The target, a MerR family transcriptional regulator from Leuconostoc (possibly just one domain of it): MQNYSISELARIFKITKYTIRHYVDEGLLSPEKNSVSGYYTFSETDLYRLYQILTFRKIGYAVKDIKKLFEQDNFTDVFRVAEAKVQDQINSLLATKRTIHTIIQSQENTKFDKIAFAERDDRFFNKCQTICWQRNS

The starting design, a 76-residue minibinder: SELEEEAEASFETPEELEVYRQLRDEGRRKMEETGASFSEVFIDLLNSLVAQNPELSDVADKVMEVIAEMYRKLNQ

The predicted pose of the binder on its target:
């Protein structure tokens, strides 16, 4: 069974050592601590636990909510809820993308009108360009 | 302030100091917007930096330690 230092974990997961210490302080990780040196050693089980913590953080769970999840023995319902939350985020982003697409289409029509008018501009019709903006708004 | 001067004095290079200042300012702004603790705000910010720039891991650890110490002293 391989053991890992805090520096090795930080490198593996591409996070700060402070983050790992924070999760130890919050009780999310329980590495062995050398009573003389004070160094932590992390097992492969601790690596898996850190992976789970980081996954839930990425989904948007607060540290206190992750603690509650780990107090449960059955993760199946937990992961179903997490998947549903991710699906809701995907659906929201898709809706936002559709809204942006609609705005782009509206602006492309207005932009073509402004470009065509500006190319025919006879030097003093800024007033006409303003009117075209108002009609398209 | 004396705490901010101490924090900035911890950095030996202009590059480190610039990273510190940008993260300090963004973190304060996010704390005001969300009410979240300095730990959660700065942990997320620094981990995002390290995820995209692994070579900055040591700098990020130093910045986080300086910020944590500054907030610890502010709460005394």
């Amino acid at each position: 069974m391989q053991n890992y230092s805090i520096s090795e974990l930080a490198r593996i997961f591409k996070i700060t050592k402070y983050t790992i210490r924070h999760y130890v302080d919050e009780g999310l990780l329980s590495p062995e601590k050398n009573s003389v040196s004070g160094y932590y050693t992390f097992s492969e089980t601790d690596l898996y636990r850190l992976y789970q913590i980081l996954t839930f953080r990425k989904i948007g769970y607060a540290v206190k909510d992750i603690k509650k999840l780990f107090e449960q023995d059955n993760f199946t319902d937990v992961f179903r809820v997490a998947e549903a939350k991710v699906q809701d985020q995907i659906n929201s982003l898709l809706a936002t993308k559709r809204t942006i697409h609609t705005i782009i289409q509206s602006q492309e029509n207005t932009k073509f009108d402004k470009i065509a008018f500006a190319e025919r501009d006879d030097r003093f019709f800024n007033k006409c360009q303003t009117i075209c903006w108002q009609r398209n708004s | 302030s004396e705490l901010e001067e101490e924090a900035e004095a911890s950095f030996e290079t202009p590059e480190e100091l610039e990273v510190y200042r940008q993260l300090r300012d963004e973190g304060r702004r996010k704390m005001e917007e969300t009410g979240a603790s300095f730990s959660e705000v700065f942990i997320d910010l620094l981990n995002s930096l390290v995820a995209q720039n692994p070579e900055l891991s040591d700098v990020a650890d130093k910045v986080m330690e300086v910020i944590a110490e500054m907030y610890r002293k502010l709460n005394q």

The site on the target includes Lys17, Tyr18, Thr19, Arg21, His22, Tyr23, Arg57 and Val63 in helices, and Lys14, Ile15, Thr16 and Ala62 in loops. The binder faces it with helices 3 and 4. All structures and binding outcomes here are computational estimates, and none has been measured. Each trial changes the binder and is judged against the template, meaning the best design so far.

Problem 1. Does the Ala51Gln + Ala60Tyr + Asp61Tyr + Met64Tyr variant gain or lose predicted affinity?

Solution. It loses a great deal, and cannot be placed reliably on the target. In the template, Ala51 in helix 3 grazes target Lys14. In helix 4, Ala60 grazes target Thr16, Asp61 hydrogen-bonds to the backbone of target Lys17, and Met64 rests against target Tyr18. The tyrosines may crowd this surface, but no change can be blamed individually.

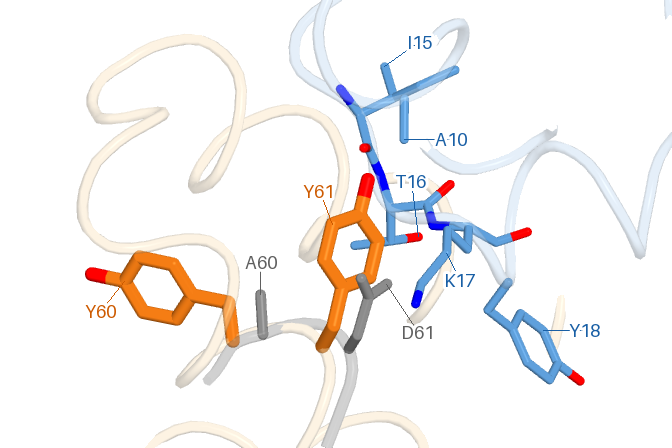
Ala60Tyr and Asp61Tyr, laid onto the template's pose near target Thr16, Lys17 and Tyr18, with old side chains gray, new ones orange and target residues blue. Throughout, dashed lines are the polar contacts of just the one model drawn; some don't hold up in repeat predictions, and the text doesn't count them.

Problem 2. Statement: Leu46Met + Glu65Gln would impair predicted recognition of the target. True?

Solution. Not true; predicted recognition stays about steady, and the template stands. Met46 in helix 3 brushes target Thr16, as leucine did. In helix 4, neutral Gln65 gives up the salt bridge to target Arg21 and only skims target Tyr18, while binder Asp61 gains a hydrogen bond to the Tyr18 backbone. The bridge may be dispensable, or its loss offset.

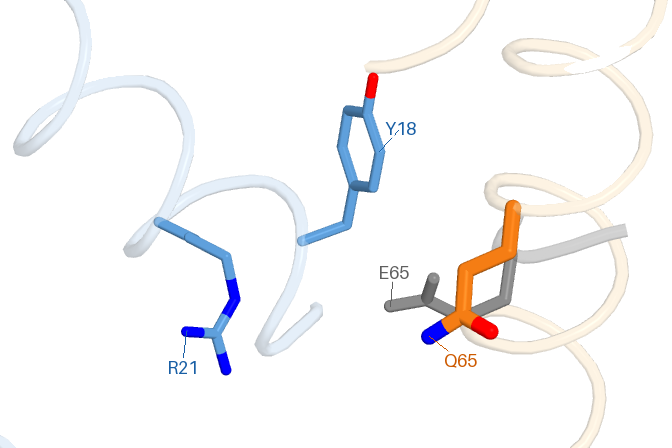
Glu65Gln with target Tyr18 and Arg21.

Problem 3. Is the Leu74Glu variant predicted to be a poorer binder than the template?

Solution. No, a roughly equivalent one, and it is not adopted. Position 74, late in helix 4, has no lasting target contact with either side chain, which probably explains why a new charge matters so little.

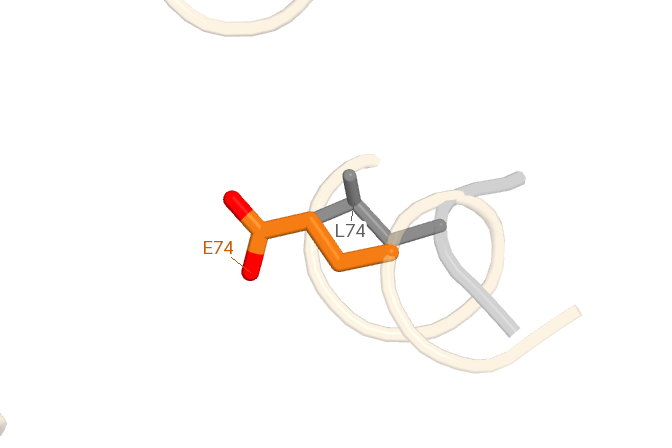
Leu74Glu, with no target residue close enough to draw.

Problem 4. Should I expect Asp44Ala to leave binding intact, or change it?

Solution. Expect a change for the worse, with no dependable pose. Asp44 in helix 3 forms a salt bridge with target Arg57. Alanine's methyl group cannot pair with a positive charge, so losing the bridge is the likely cause.

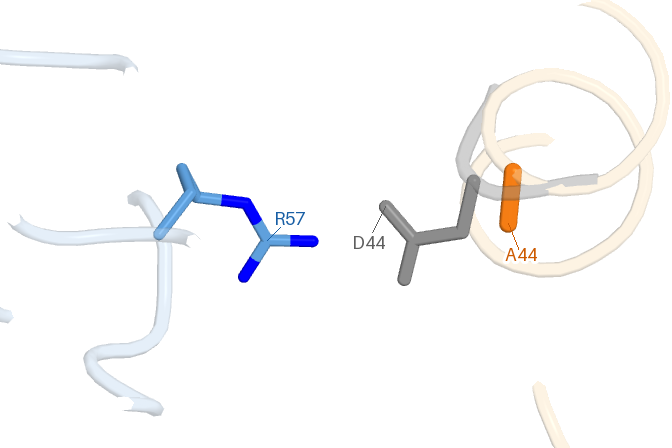
Asp44Ala with target Arg57.

Problem 5. Tell me whether Phe11Leu + Phe38Leu + Asp61Glu + Ala68Asp gains or loses predicted affinity.

Solution. It loses heavily, and its placement becomes uncertain. In the template, Phe11 lies in a loop without steady target contact, Phe38 in helix 3 brushes target Tyr18, and Ala68 in helix 4 sits against that ring. Asp68 would put a charge beside the ring, and Glu61 might overreach the backbone of target Lys17. Either could hurt, as could shrinking the phenylalanines.

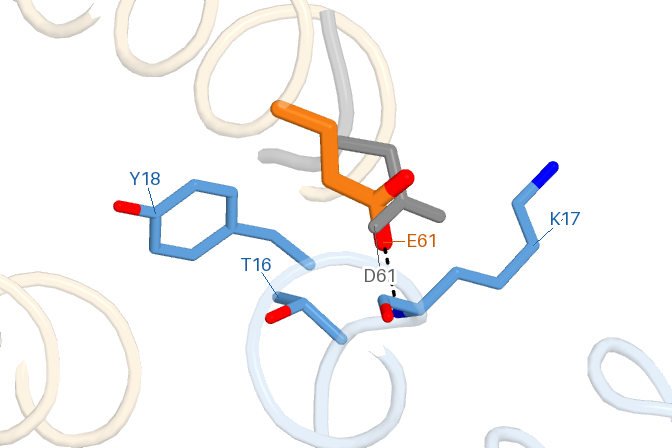
Asp61Glu with target Thr16, Lys17 and Tyr18.

Problem 6. Statement: Asp44Leu would impair predicted recognition. True?

Solution. True, the predicted impairment is severe, and no trustworthy pose emerges. Leucine resembles aspartate in shape but has no charge to offer target Arg57. Filling the space is apparently no substitute for the salt bridge.

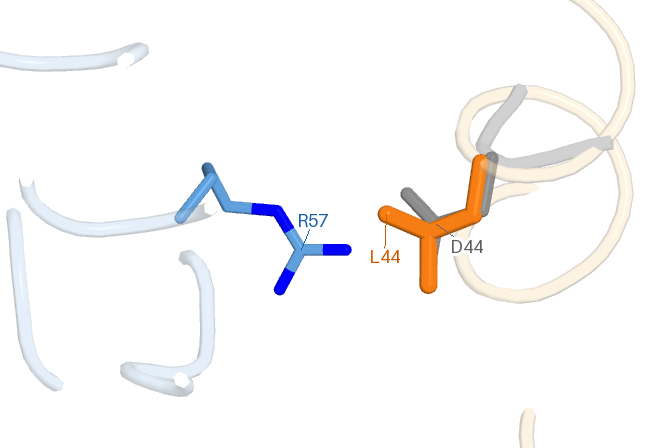
Asp44Leu, laid onto the template's pose beside target Arg57.

Problem 7. Is Glu40Phe + Ile43Leu + Asp44Glu + Val50Leu expected to bind more poorly than the template?

Solution. Yes, far more poorly, with its position unresolved. All these changes lie in helix 3. In the template, Glu40 skims target Arg57 and Val63, Ile43 nestles against target Tyr18, Thr19 and His22, and Val50 leans on target Lys14 and Ile15. Glu44 keeps the charge that pairs with Arg57 but lengthens the side chain. Shape may matter as well as chemical class, though the effects cannot be separated.

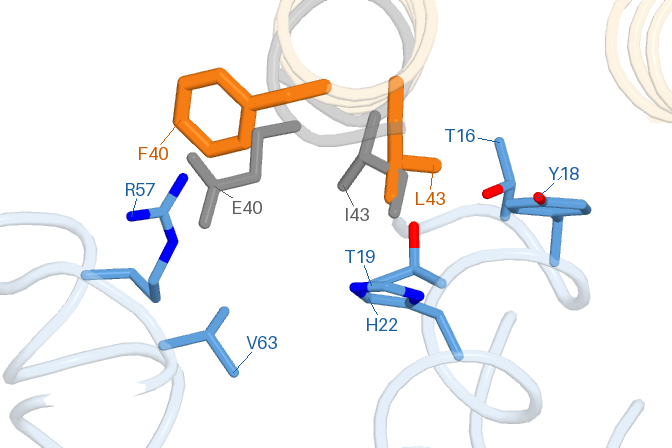
Ile43Leu and Glu40Phe, laid onto the template's pose near target Tyr18, Thr19, His22, Arg57 and Val63.

Problem 8. Should I expect Leu46Phe to leave binding intact, or change it?

Solution. Expect a change for the better; this variant becomes the template. The aromatic ring only brushes target Thr16, just as leucine did, so the contacts do not explain the gain.

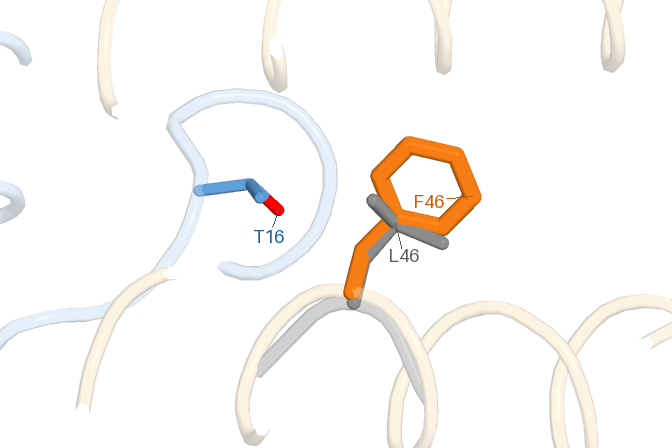
Leu46Phe with target Thr16.

Problem 9. Tell me whether Phe38Leu + Leu45Ile + Phe46Leu + Ala51Leu gains or loses predicted affinity.

Solution. It loses much of it and has no reliable pose. These helix 3 positions are peripheral in the template: Phe38, Phe46 and Ala51 graze target Tyr18, Thr16 and Lys14 respectively, and Leu45 makes no steady contact. Leu46 was tolerated in the starting design, so the other changes probably contribute, perhaps by disturbing the binder's own packing.

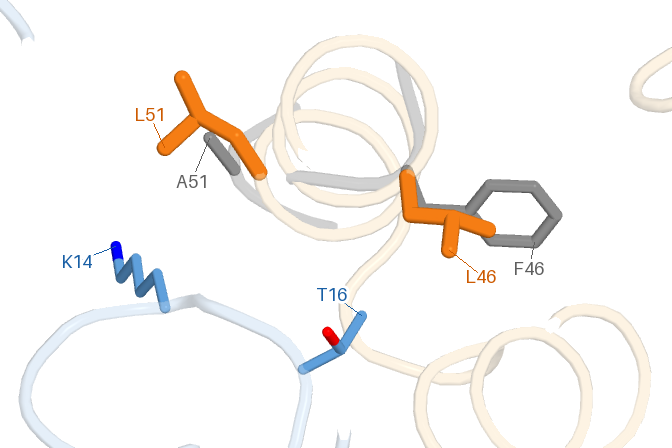
Phe46Leu and Ala51Leu with target Lys14 and Thr16.

Problem 10. Statement: Glu18Arg would impair predicted recognition. True?

Solution. Not true; predicted recognition improves, and Arg18 joins the template. Binder position 18 lies in helix 2, where neither side chain keeps contact with the target. The charge reversal might act within the binder, but the interface offers no explanation.

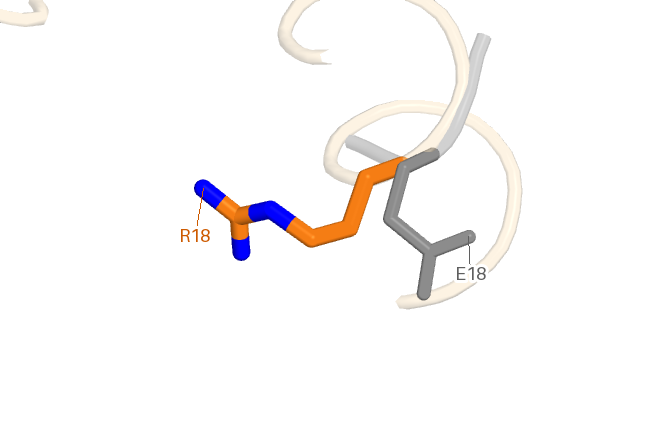
Glu18Arg, with no target residue near enough to show.

Problem 11. Is Asp44Leu + Phe46Gln + Ala51Val + Ala68Ile predicted to be a poorer binder than the template?

Solution. Yes, a much poorer one, with no settled placement. Leu44 removes the salt bridge to target Arg57, which was very costly alone and could suffice here. That obscures the effects of Gln46 and Val51, at positions that graze target Thr16 and Lys14, and of the bulkier Ile68 beside target Tyr18.

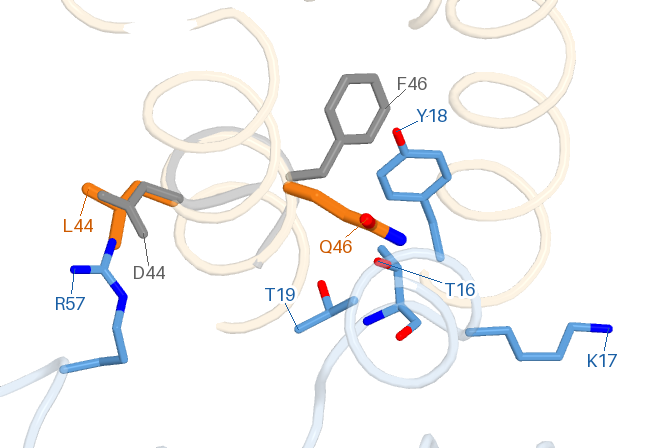
Asp44Leu and Phe46Gln, laid onto the template's pose near target Thr16, Tyr18 and Arg57.

Problem 12. Should I expect Asp44Thr to leave binding intact, or change it?

Solution. Expect it to become far worse, with an uncertain pose. Threonine can hydrogen-bond, but it cannot form a salt bridge with target Arg57. Taken with alanine and leucine, this suggests that position 44 needs negative charge, and that polarity is not enough.

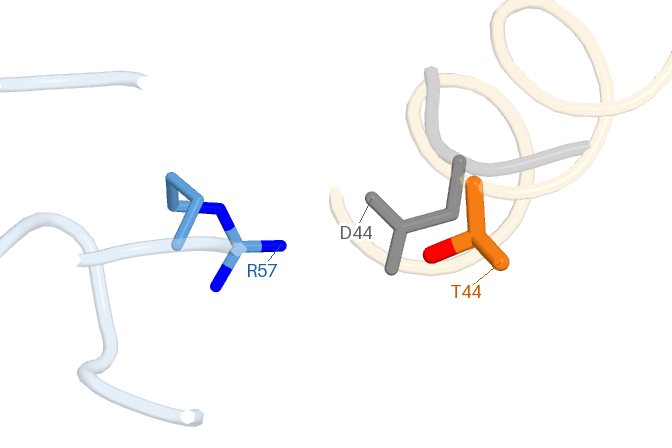
Asp44Thr, laid onto the template's pose next to target Arg57.

Problem 13. Does the Ile43Val variant gain or lose predicted affinity?

Solution. It loses sharply, and can no longer be docked convincingly. Ile43 fits against target Tyr18, Thr19 and His22. Valine is also nonpolar and branched but is one carbon shorter, which suggests that this patch needs to be filled precisely.

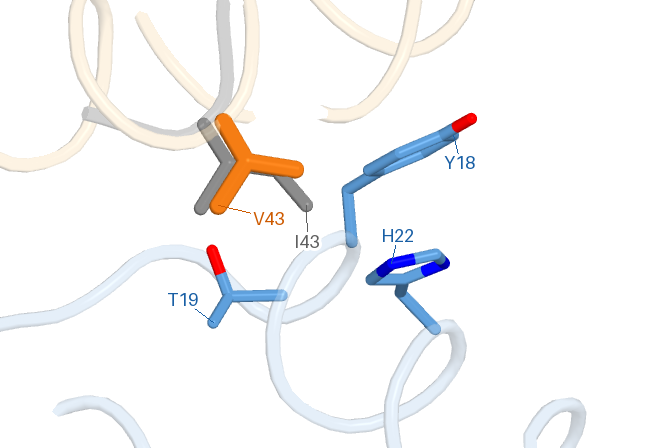
Ile43Val with target Tyr18, Thr19 and His22.

Problem 14. Statement: Glu40Asp + Ala51Glu would impair predicted recognition. True?

Solution. Not true; predicted recognition improves, and both changes enter the template. Glu40 has no steady contact by this stage, whereas the shorter Asp40 lies against target Arg57, forming a salt bridge and a backbone hydrogen bond with it. Glu51 settles against target Lys14, which alanine only grazed, while binder Phe38 loses its packing with target Tyr18. Both acids meet basic residues, a plausible benefit, but neither is tested alone.

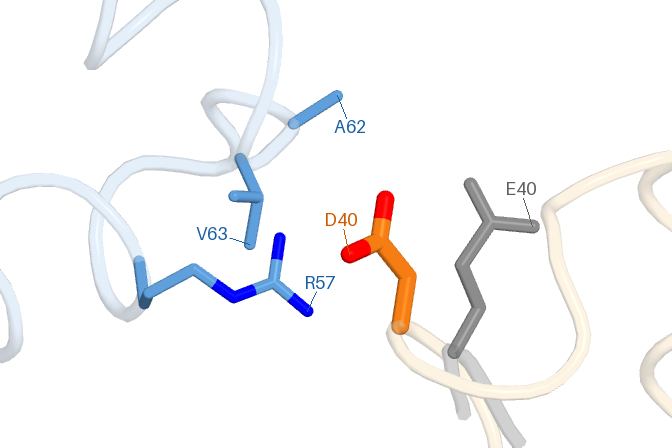
Glu40Asp with target Arg57, Ala62 and Val63.

Problem 15. Is the Ile43Gln variant expected to be a poorer binder than the template?

Solution. Yes, far poorer, and it adopts a different pose. Gln43 hydrogen-bonds to the backbone of target Tyr18 and lies against Tyr18 and Arg21, giving up isoleucine's contacts with target Thr19 and His22. The new polar bond apparently cannot replace a close nonpolar fit.

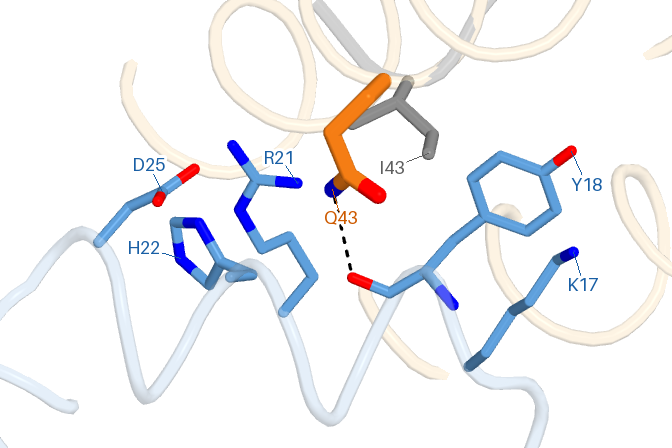
Ile43Gln, with the old binder laid onto the new pose near target Tyr18, Arg21 and His22.

Problem 16. Should I expect Ala68Gly to leave binding intact, or change it?

Solution. Expect a change for the worse. Alanine's methyl group rests on target Tyr18, which glycine hardly reaches, and binder Glu51 also loses its packing against target Lys14. The missing methyl and glycine's tendency to loosen a helix may both contribute.

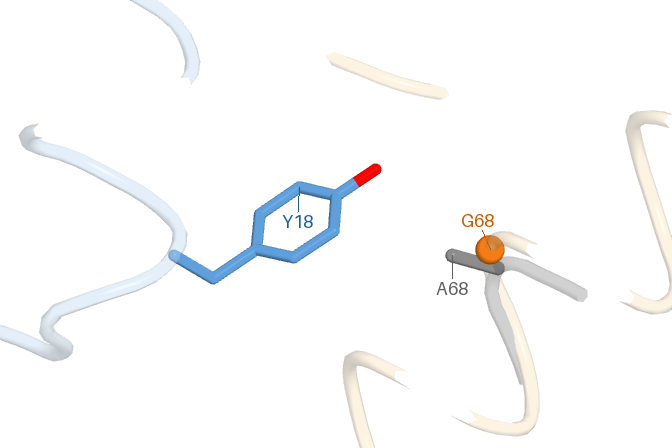
Ala68Gly with target Tyr18.

Problem 17. Tell me whether Asp61Leu gains or loses predicted affinity.

Solution. It loses a great deal and finds no dependable pose. Asp61 lies against target Lys17 and hydrogen-bonds to its backbone, which leucine's side chain cannot do. Tyrosine and glutamate here also appeared in much weaker predicted binders, consistent with a need for a short acid, though both came with other changes.

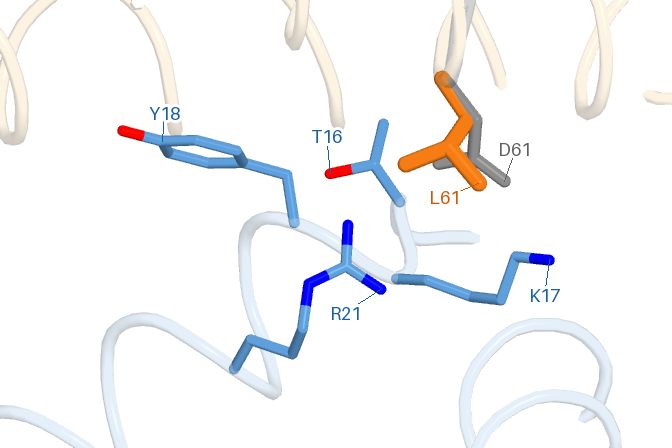
Asp61Leu, laid onto the template's pose near target Thr16, Lys17 and Tyr18.

Problem 18. Statement: Asn47Thr would impair predicted recognition. True?

Solution. True, predicted recognition suffers. Asn47 in helix 3 touches target Ile15 and hydrogen-bonds to target Thr19 and the Thr16 backbone. Thr47 keeps the Ile15 contact but loses the bonds, probably because it lacks the amide's reach. Binder Phe46 gains packing with target Thr16, while binder Val50 loses it with Ile15.

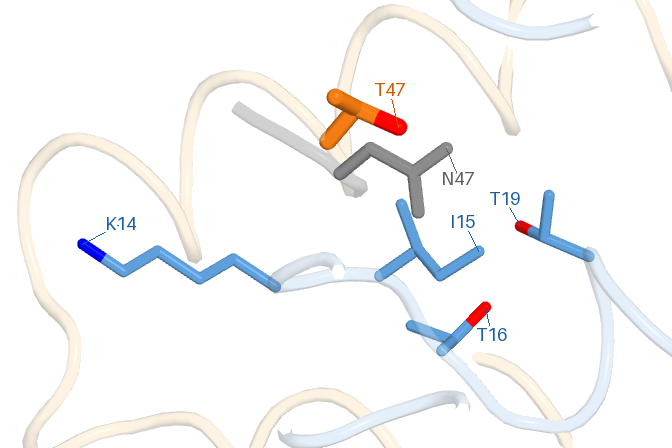
Asn47Thr with target Ile15, Thr16 and Thr19.

Problem 19. Is Glu4Asp + Phe42His + Phe46Ala + Asn75His predicted to be a poorer binder than the template?

Solution. No, a better one, and it becomes the template. Positions 4, 42 and 75, in helices 1, 3 and 4, have no steady target contact before or after, and Ala46 grazes target Thr16 as phenylalanine did. Elsewhere, binder Asp40 gains a hydrogen bond to the backbone of target Val63, Asn47 to target Thr16, and Asp61 to the backbone of target Tyr18, while Val50 loses its packing with target Lys14 and Ile15. The binder may sit a little differently, but no single change can be credited.

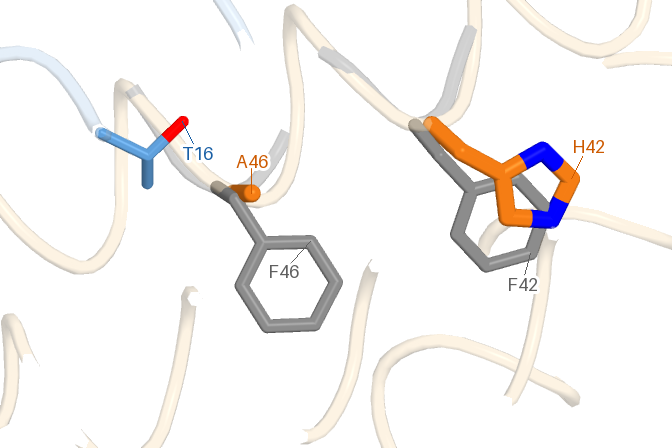
Phe46Ala and Phe42His with target Thr16.

This variant is the best overall, with a confidently modelled interface and far better predicted binding than the start. It carries Glu4Asp + Glu18Arg + Glu40Asp + Phe42His + Leu46Ala + Ala51Glu + Asn75His.

The final sequence: SELDEEAEASFETPEELRVYRQLRDEGRRKMEETGASFSDVHIDLANSLVEQNPELSDVADKVMEVIAEMYRKLHQ

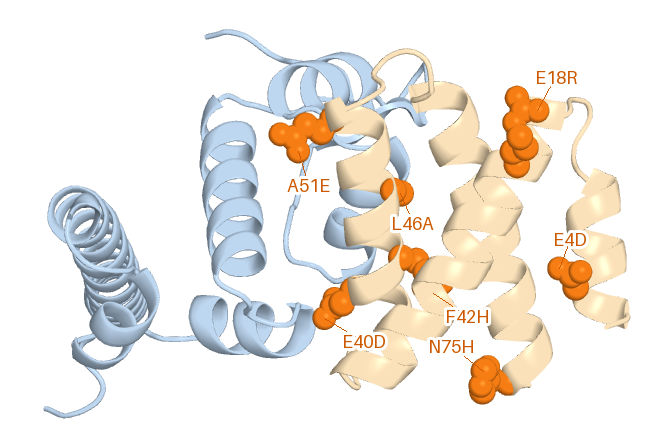
The whole final complex, with the target pale blue, the binder pale orange and side chains that differ from the start as orange spheres.

For this target, the predictions favor a close nonpolar fit surrounded by short polar side chains. Binder Ile43 fills the patch formed by target Tyr18, Thr19 and His22, while Met64 and Ala68 also cover Tyr18. Target Arg57 appears to want negative charge, supplied by Asp44 and by Asp40, though the latter's benefit is not isolated. Binder Asn47 hydrogen-bonds to target Thr16 and Thr19, and Asp61 to the backbone of target Lys17 and Tyr18.

The predictions argue against a smaller or polar residue at binder position 43, a neutral one at 44, threonine at 47, leucine at 61 and glycine at 68. They leave more freedom at 46, which suits both large and small nonpolar side chains in different templates, at 74, and perhaps at 65, despite its salt bridge to target Arg21.